# Mutating a nanobody against an ABC transporter permease

The target is an ABC transporter permease from Candidatus Rokubacteria bacterium.

Target sequence: MTLLRHRTVGFLLAVAVLWGGWEAFIRLTAPGRIDPALARALGGGPVDVAVTLGFTPEEFHIRLFQTYGVVSGVRGTTVLMNRVRDEDVQRIARHYWVQRIAPR

Starting nanobody, numbered sequentially along the chain: QVQLQESGGGLVQAGGSLRLSCAASGGTSGLVMMAWFRQAPGKAREFAAGIEARDGGTDYEDSVKGRFTISRDNAKNTMYLQMNSLKPEDTAVYYCAALVMRRVGGGGRSIVLEYWGKGTQVTVSS

Folding the sequences together gives this model.
């Protein structure tokens, strides 16, 4: 009978569920730092954002953030950025030391 | 004071692989993130890959994604960068960097200290 082949289907389904669960977990835990107004604007092309760190950024953070978009300035503990892609907003939000991402 | 020592650089043919190591010593309490930056001749230093100290989350520059893998051994305070499918444009000095957060005073203020290694040369010949 096909019992062994049902095990193969079961394994593939389990892998798919684990990957889907991991993807959902990442998406659910990252958006909490994204301002709701910004979240509604995602999907309409690159956005301008203010990223609050809670500390004054220096070369490390400036160079890192240049990978996500154009760094237009720094005000205290906030990095001002232009033309940040939707996917890069999510990459910024996954850093646990990022406090808030808001539209500007 | 945190001190960072890179190793593993060298000359490699295009398509080859290298593994960089960065050993961190000194006071690593409050470590936030470790990363590899690179500086090609005539260019500014740029982010290549990073790893969060708290949850091990990784991030990559688009041009290295899928080819480079960053990892960290927490017990040894050592970060690694596995570089596969190397291209001539990957030729650069690779710098290890670490961010450490400290609370100052008792008022809840924090500062972030950046520590940089001396760099290790990676040369990819065509």
């Amino acid at each position: 009978m096909t019992l062994l082949r049902h095990r193969t289907v079961g394994f593939l389904l389990a892998v798919a569920v684990l990957w889907g669960g991991w993807e959902a977990f990442i998406r659910l835990t990252a958006p909490g730092r994204i301002d709701p107004a910004l979240a509604r604007a995602l999907g309409g092309g690159p956005v301008d954002v203010a990223v609050t760190l809670g500390f004054t950024p220096e070369e490390f953070h400036i160079r890192l953030f240049q990978t996500y978009g154009v760094v237009s300035g720094v005000r205290g503990t906030t990095v001002l950025m232009n033309r940040v892609r939707d996917e890069d907003v999510q990459r910024i939000a996954r850093h646990y030391w990022v406090q808030r991402i808001a539209p500007r | 004071q945190v001190q960072l020592q890179e190793s593993g650089g060298g000359l490699v043919q295009a398509g080859g692989s290298l593994r960089l190591s960065c050993a961190a010593s000194g006071g690593t309490s409050g470590l936030v993130m470790m990363a590899w930056f690179r500086q090609a001749p005539g260019k500014a230093r740029e982010f290549a890959a990073g790893i969060e100290a708290r949850d091990g989350g990784t991030d990559y520059e688009d041009s290295v994604k899928g080819r480079f893998t960053i990892s960290r051994d927490n017990a040894k305070n050592t970060m690694y960068l596995q570089m596969n499918s190397l291209k001539p444009e990957d030729t650069a000095v690779y710098y290890c960097a670490a961010l450490v957060m400290r609370r100052v005073g008792g008022g809840g203020r924090s500062i972030v200290l950046e520590y940089w290694g001396k760099g290790t040369q990676v040369t990819v010949s065509s």

All structures and effects on binding described here are computed predictions, not measurements.

## Trial 1: E52D

Does it help to shorten an acidic CDR2 side chain with E52D? The calculation disfavors it. Neither the starting binder nor the variant docks reliably, so no contact can explain the difference. The start remains the current lead.

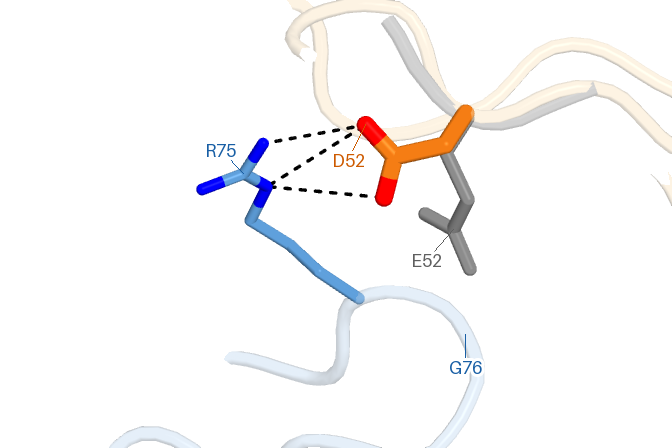
E52D near target R75 and G76, with the old binder overlaid on the new pose (old side chain gray, new orange, target residues blue). Dashes in these pictures mark polar contacts in a single prediction; only those that persist from model to model count as bonds in the text.

## Trial 2: L31V + D59F + V112P

What if all three loops change, through L31V + D59F + V112P? This is disfavored too. CDR1 gets a smaller side chain, CDR2 an aromatic ring and CDR3 a rigid proline, but no dependable binding mode emerges.

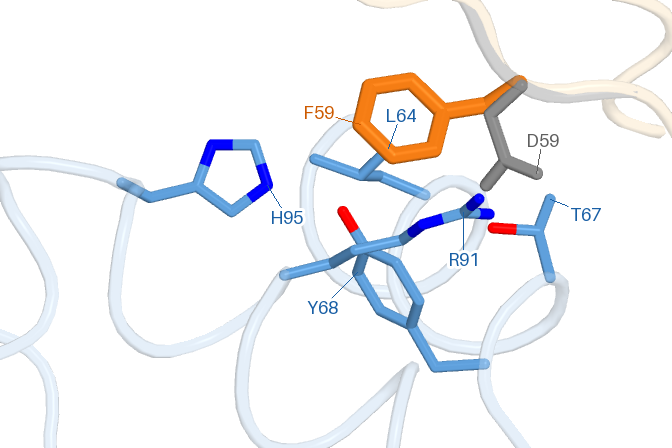
D59F near target L64, T67, Y68, R91 and H95, with the old binder overlaid on the new pose.

## Trial 3: D59N + A97K + L99N

How does D59N + A97K + L99N fare? The calculation prefers the current lead. These mutations remove a CDR2 charge and make CDR3 more polar, and the binder's placement stays too uncertain to interpret.

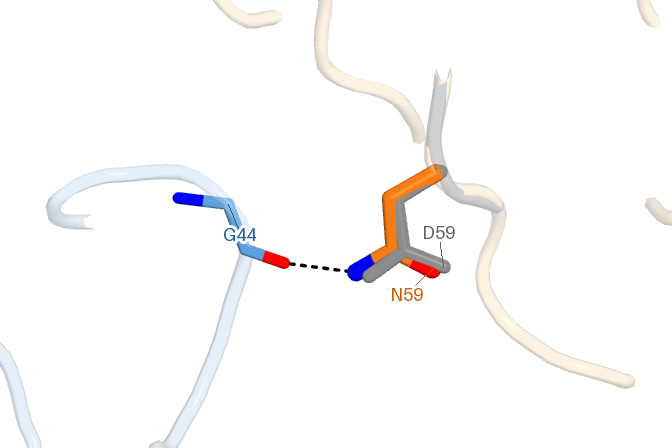
D59N near target G44, with the old binder overlaid on the new pose.

## Trial 4: L99M

Can a CDR3 swap as conservative as L99M matter? It is strongly favored and becomes the current lead. The binder now has a well-defined pose, with M99 nestled against target F55, F60, H61 and W97. Unbranched, flexible methionine probably fits among these rings better than leucine does.

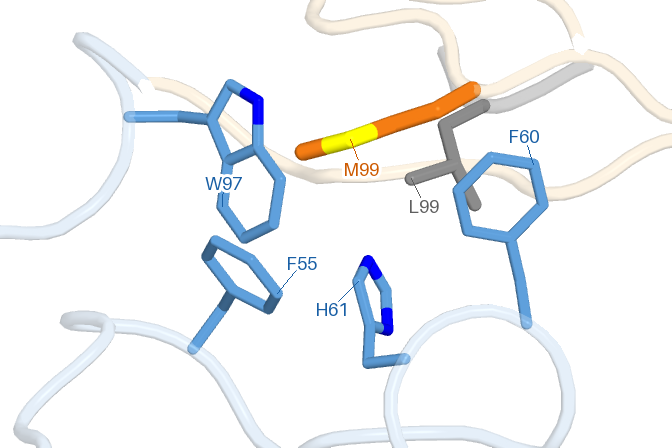
L99M with target F55, F60, H61 and W97.

## Trial 5: R109L

What comes of trading a CDR3 charge for a hydrophobic group in R109L? The calculation is essentially indifferent, and R109 stays. Neither side chain keeps in contact with the target, which may be why.

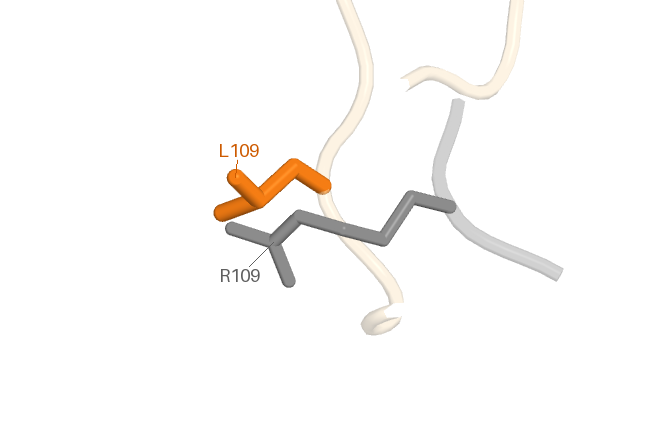
R109L, with no target residue near enough to draw.

## Trial 6: E114S

Does CDR3 gain or lose from E114S? The mutation is favored and joins the current lead. Binder E114 lies against target E58 and F60 and hydrogen-bonds to the F60 backbone. Serine instead hydrogen-bonds to target E58 through both backbone and side chain. A plausible reading is that a small hydroxyl suits this acidic neighbor better than another negative charge.

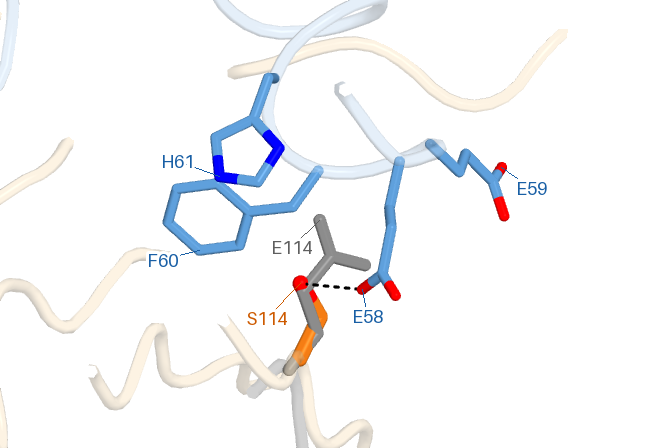
E114S with target E58, E59, F60 and H61.

## Trial 7: E52T

What happens when E52T puts a hydroxyl in place of an acid in CDR2? It is heavily disfavored. Binder E52 hydrogen-bonds to target H95 and W97 and rests against Y96, whereas the variant has no reliable pose. Threonine may be too short to maintain those bonds in this lead.

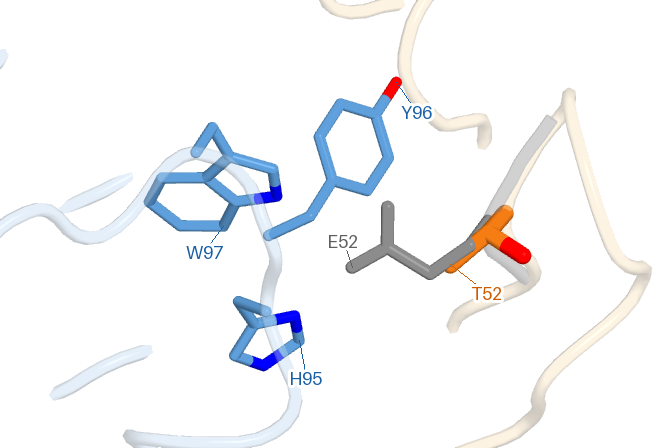
E52T overlaid on the earlier pose, with target H95, Y96 and W97.

## Trial 8: S110N

Does a larger polar group in CDR3, S110N, change anything? It is neither favored nor disfavored, so the current lead stands. Consistent with that, neither serine nor asparagine makes a lasting contact with the target.

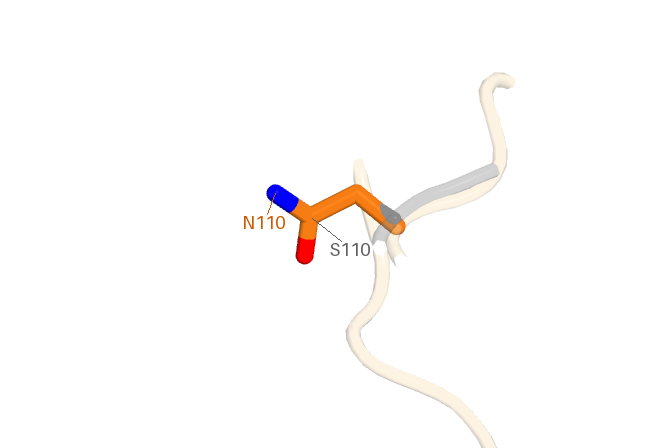
S110N, with no target residue within drawing range.

## Trial 9: L31F + A35V + A98P

Is there room for L31F + A35V + A98P? The calculation strongly disfavors the set. In the current lead, L31 grazes target Y96, A35 sits against target F60, and A98 brushes that same ring. The variant no longer docks convincingly. Crowding around F60 or backbone strain from proline could be responsible, but the mutations cannot be separated.

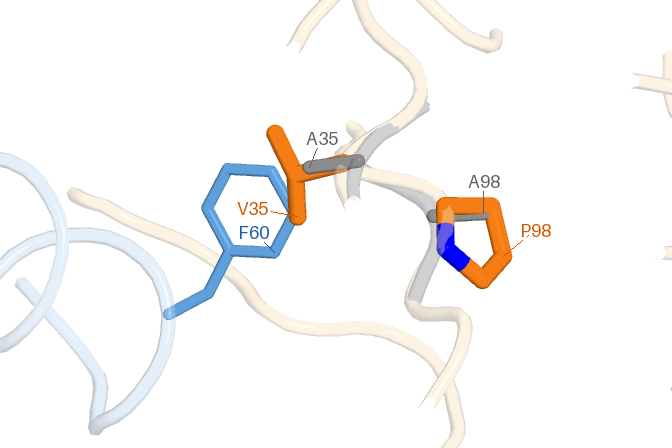
A35V + A98P overlaid on the earlier pose, with target F60.

## Trial 10: R54S + D55T + A97P

How about R54S + D55T + A97P, spanning CDR2 and CDR3? It is disfavored by a wide margin, and the pose becomes uncertain. Beforehand, binder R54 leans on target Y96 and binder A97 on target F60, while D55 has no stable partner. Serine may give up the Y96 packing, and proline may distort the strand beside F60.

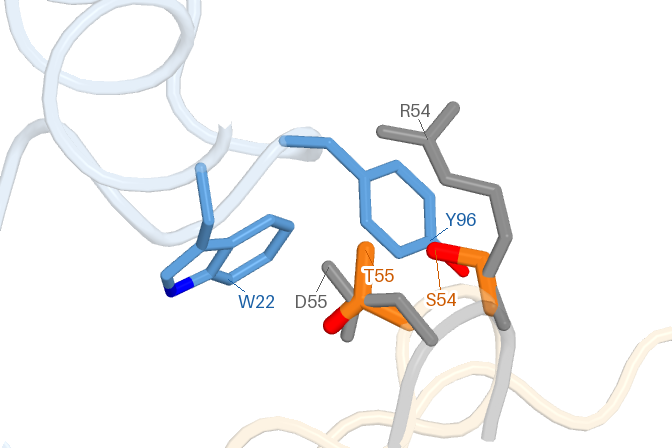
R54S + D55T overlaid on the earlier pose, with target W22 and Y96.

## Trial 11: E52T + S110N + L113K

Where does E52T + S110N + L113K land? The calculation favors it, and all three mutations enter the current lead.

Binder T52 gives up the hydrogen bonds to target H95 and W97 and only grazes Y96. Binder N110 now brushes target G54, F55 and Q99, while K113, like the leucine before it, just reaches target E58. Elsewhere, binder M101 gains packing against target W97 as binder M33 loses it, and binder D62 loses its salt bridge to target R91.

Alone, E52T is heavily disfavored and S110N is neutral, so context matters. Lysine may complement the charge of E58, but L113K is not tested alone and the contacts do not settle the cause.

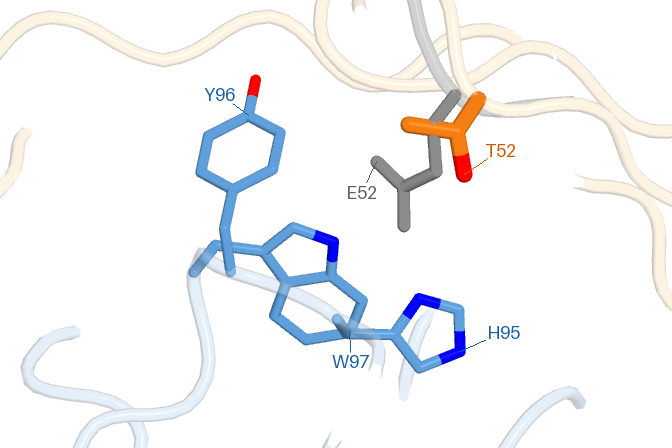
E52T with target H95, Y96 and W97.

## Trial 12: R54L + M99V + N110Y

Does the more hydrophobic set R54L + M99V + N110Y suit this site? It is sharply disfavored. With no trustworthy pose left, binder R54's packing on target Y96, M99's four ring partners and N110's light contacts have no clear replacements. Short, branched valine may fail to reach where methionine does, though the other mutations could contribute.

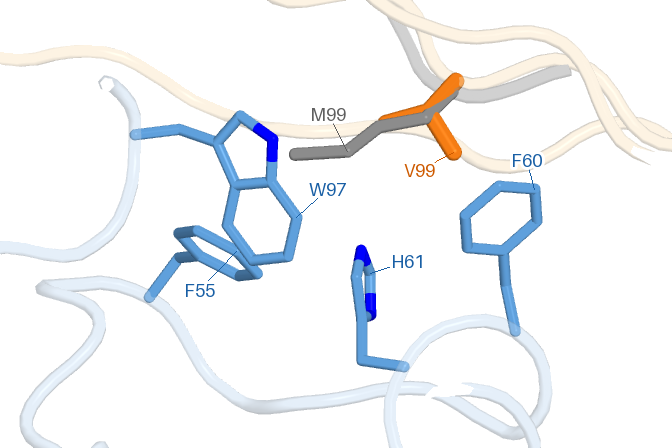
M99V overlaid on the earlier pose, with target F55, F60, H61 and W97.

## Trial 13: A35Y + T52Q + G108L

What follows from enlarging one residue per loop with A35Y + T52Q + G108L? The calculation greatly disfavors it, and docking becomes unreliable. In the current lead, A35 meets target F60, T52 skims target Y96, and the G108 backbone hydrogen-bonds to target Q99. Tyrosine could crowd F60, and leucine could restrict a loop shape that glycine allows.

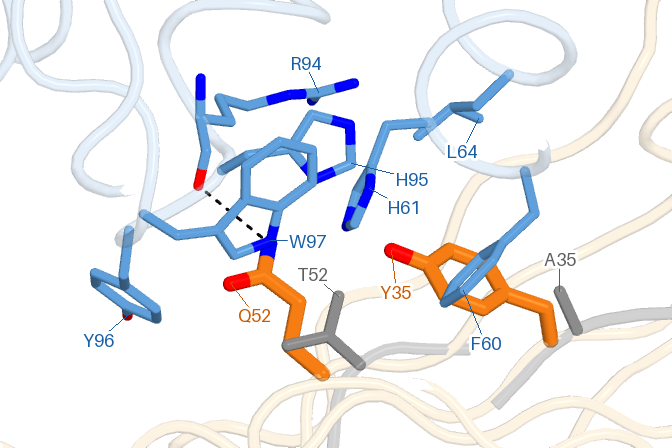
A35Y + T52Q with target F60, H61, L64, R94, H95, Y96 and W97.

## Trial 14: R109L

What does R109L do on the current lead? This time it is strongly disfavored. Binder R109 still has no persistent target partner, yet the leucine variant loses its defined pose. The contacts do not explain this, and a mutation tolerated in one background evidently need not be tolerated in another.

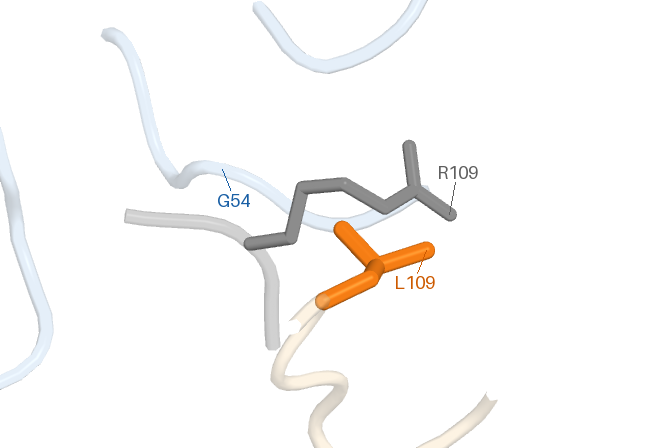
R109L overlaid on the earlier pose, with target G54.

## Trial 15: A35G + D59E + S114G

How do two glycines and a longer acid, A35G + D59E + S114G, balance out? The combination is heavily disfavored.

Binder positions 35 and 114 both stop touching target F60, and G114 keeps only the backbone hydrogen bond to target E58. Binder E59 preserves aspartate's hydrogen bond to target Y68 and salt bridge to R91, adding contact with H95. Binder K113 gains a salt bridge to target E58, but binder M99 and M101 lose target F55 and W97, respectively. The lost aromatic packing probably outweighs the gains.

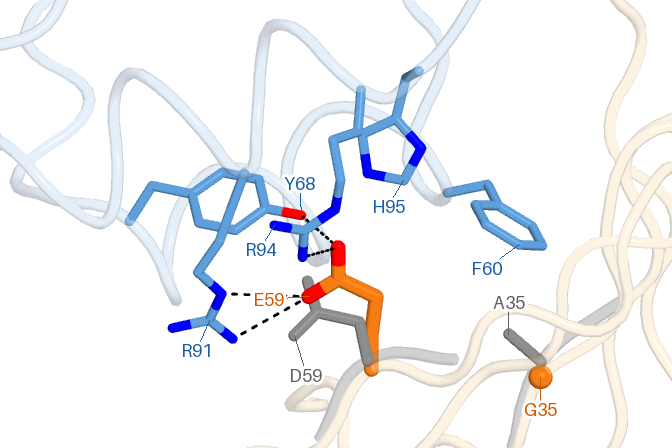
D59E + A35G with target F60, Y68, R91, R94 and H95.

## Trial 16: A97V

What do two extra methyl groups do in A97V? The calculation strongly disfavors them. Binder A97, at the base of CDR3, fits against target F60, and with valine the binder cannot be placed with confidence. The space there seems to be tight.

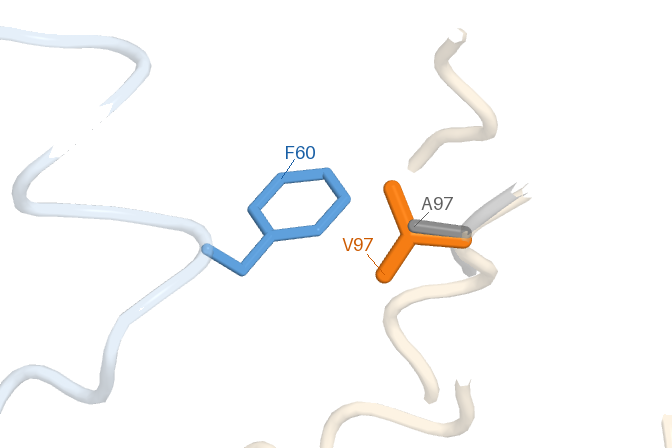
A97V overlaid on the earlier pose, with target F60.

## What the target wants

The best design comes from trial 11 and carries E52T + L99M + S110N + L113K + E114S. It is strongly favored over the start and has a confidently predicted interface.

Final sequence: QVQLQESGGGLVQAGGSLRLSCAASGGTSGLVMMAWFRQAPGKAREFAAGITARDGGTDYEDSVKGRFTISRDNAKNTMYLQMNSLKPEDTAVYYCAAMVMRRVGGGGRNIVKSYWGKGTQVTVSS

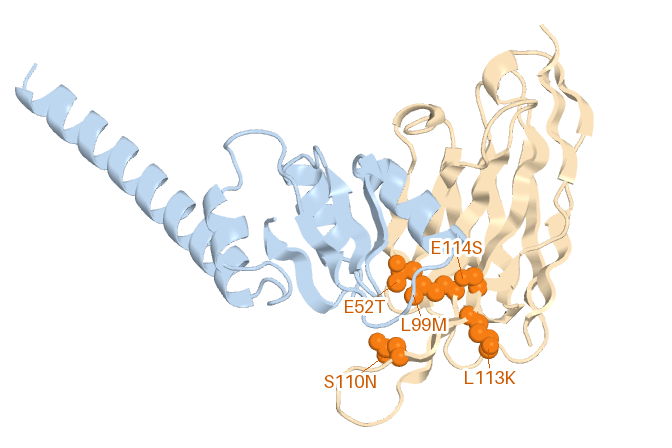
The final complex, with the target pale blue, the binder pale orange and side chains that differ from the start as orange spheres.

The predictions favor a close, nonpolar fit around target F60, supplied by binder A35 and A97 together with M33 and framework F37 and W116. They favor flexible methionine at binder position 99, among target F55, F60, H61 and W97. Binder V32, R54 and M101 extend the packing over the target's Y96 and W97 patch.

Around this core, they favor a small hydroxyl at binder position 114, facing target E58. Other modelled polar links join binder R45 to target E59, binder D59 to target Y68 and R91, and the binder's G108 backbone to target Q99.

The predictions argue against enlarging A97 and, on evidence from combined mutations only, against resizing A35, shortening M99 or putting proline at binder positions 97 and 98. Threonine at 52 is favored only alongside N110 and K113, and in that background R109 is best left in place.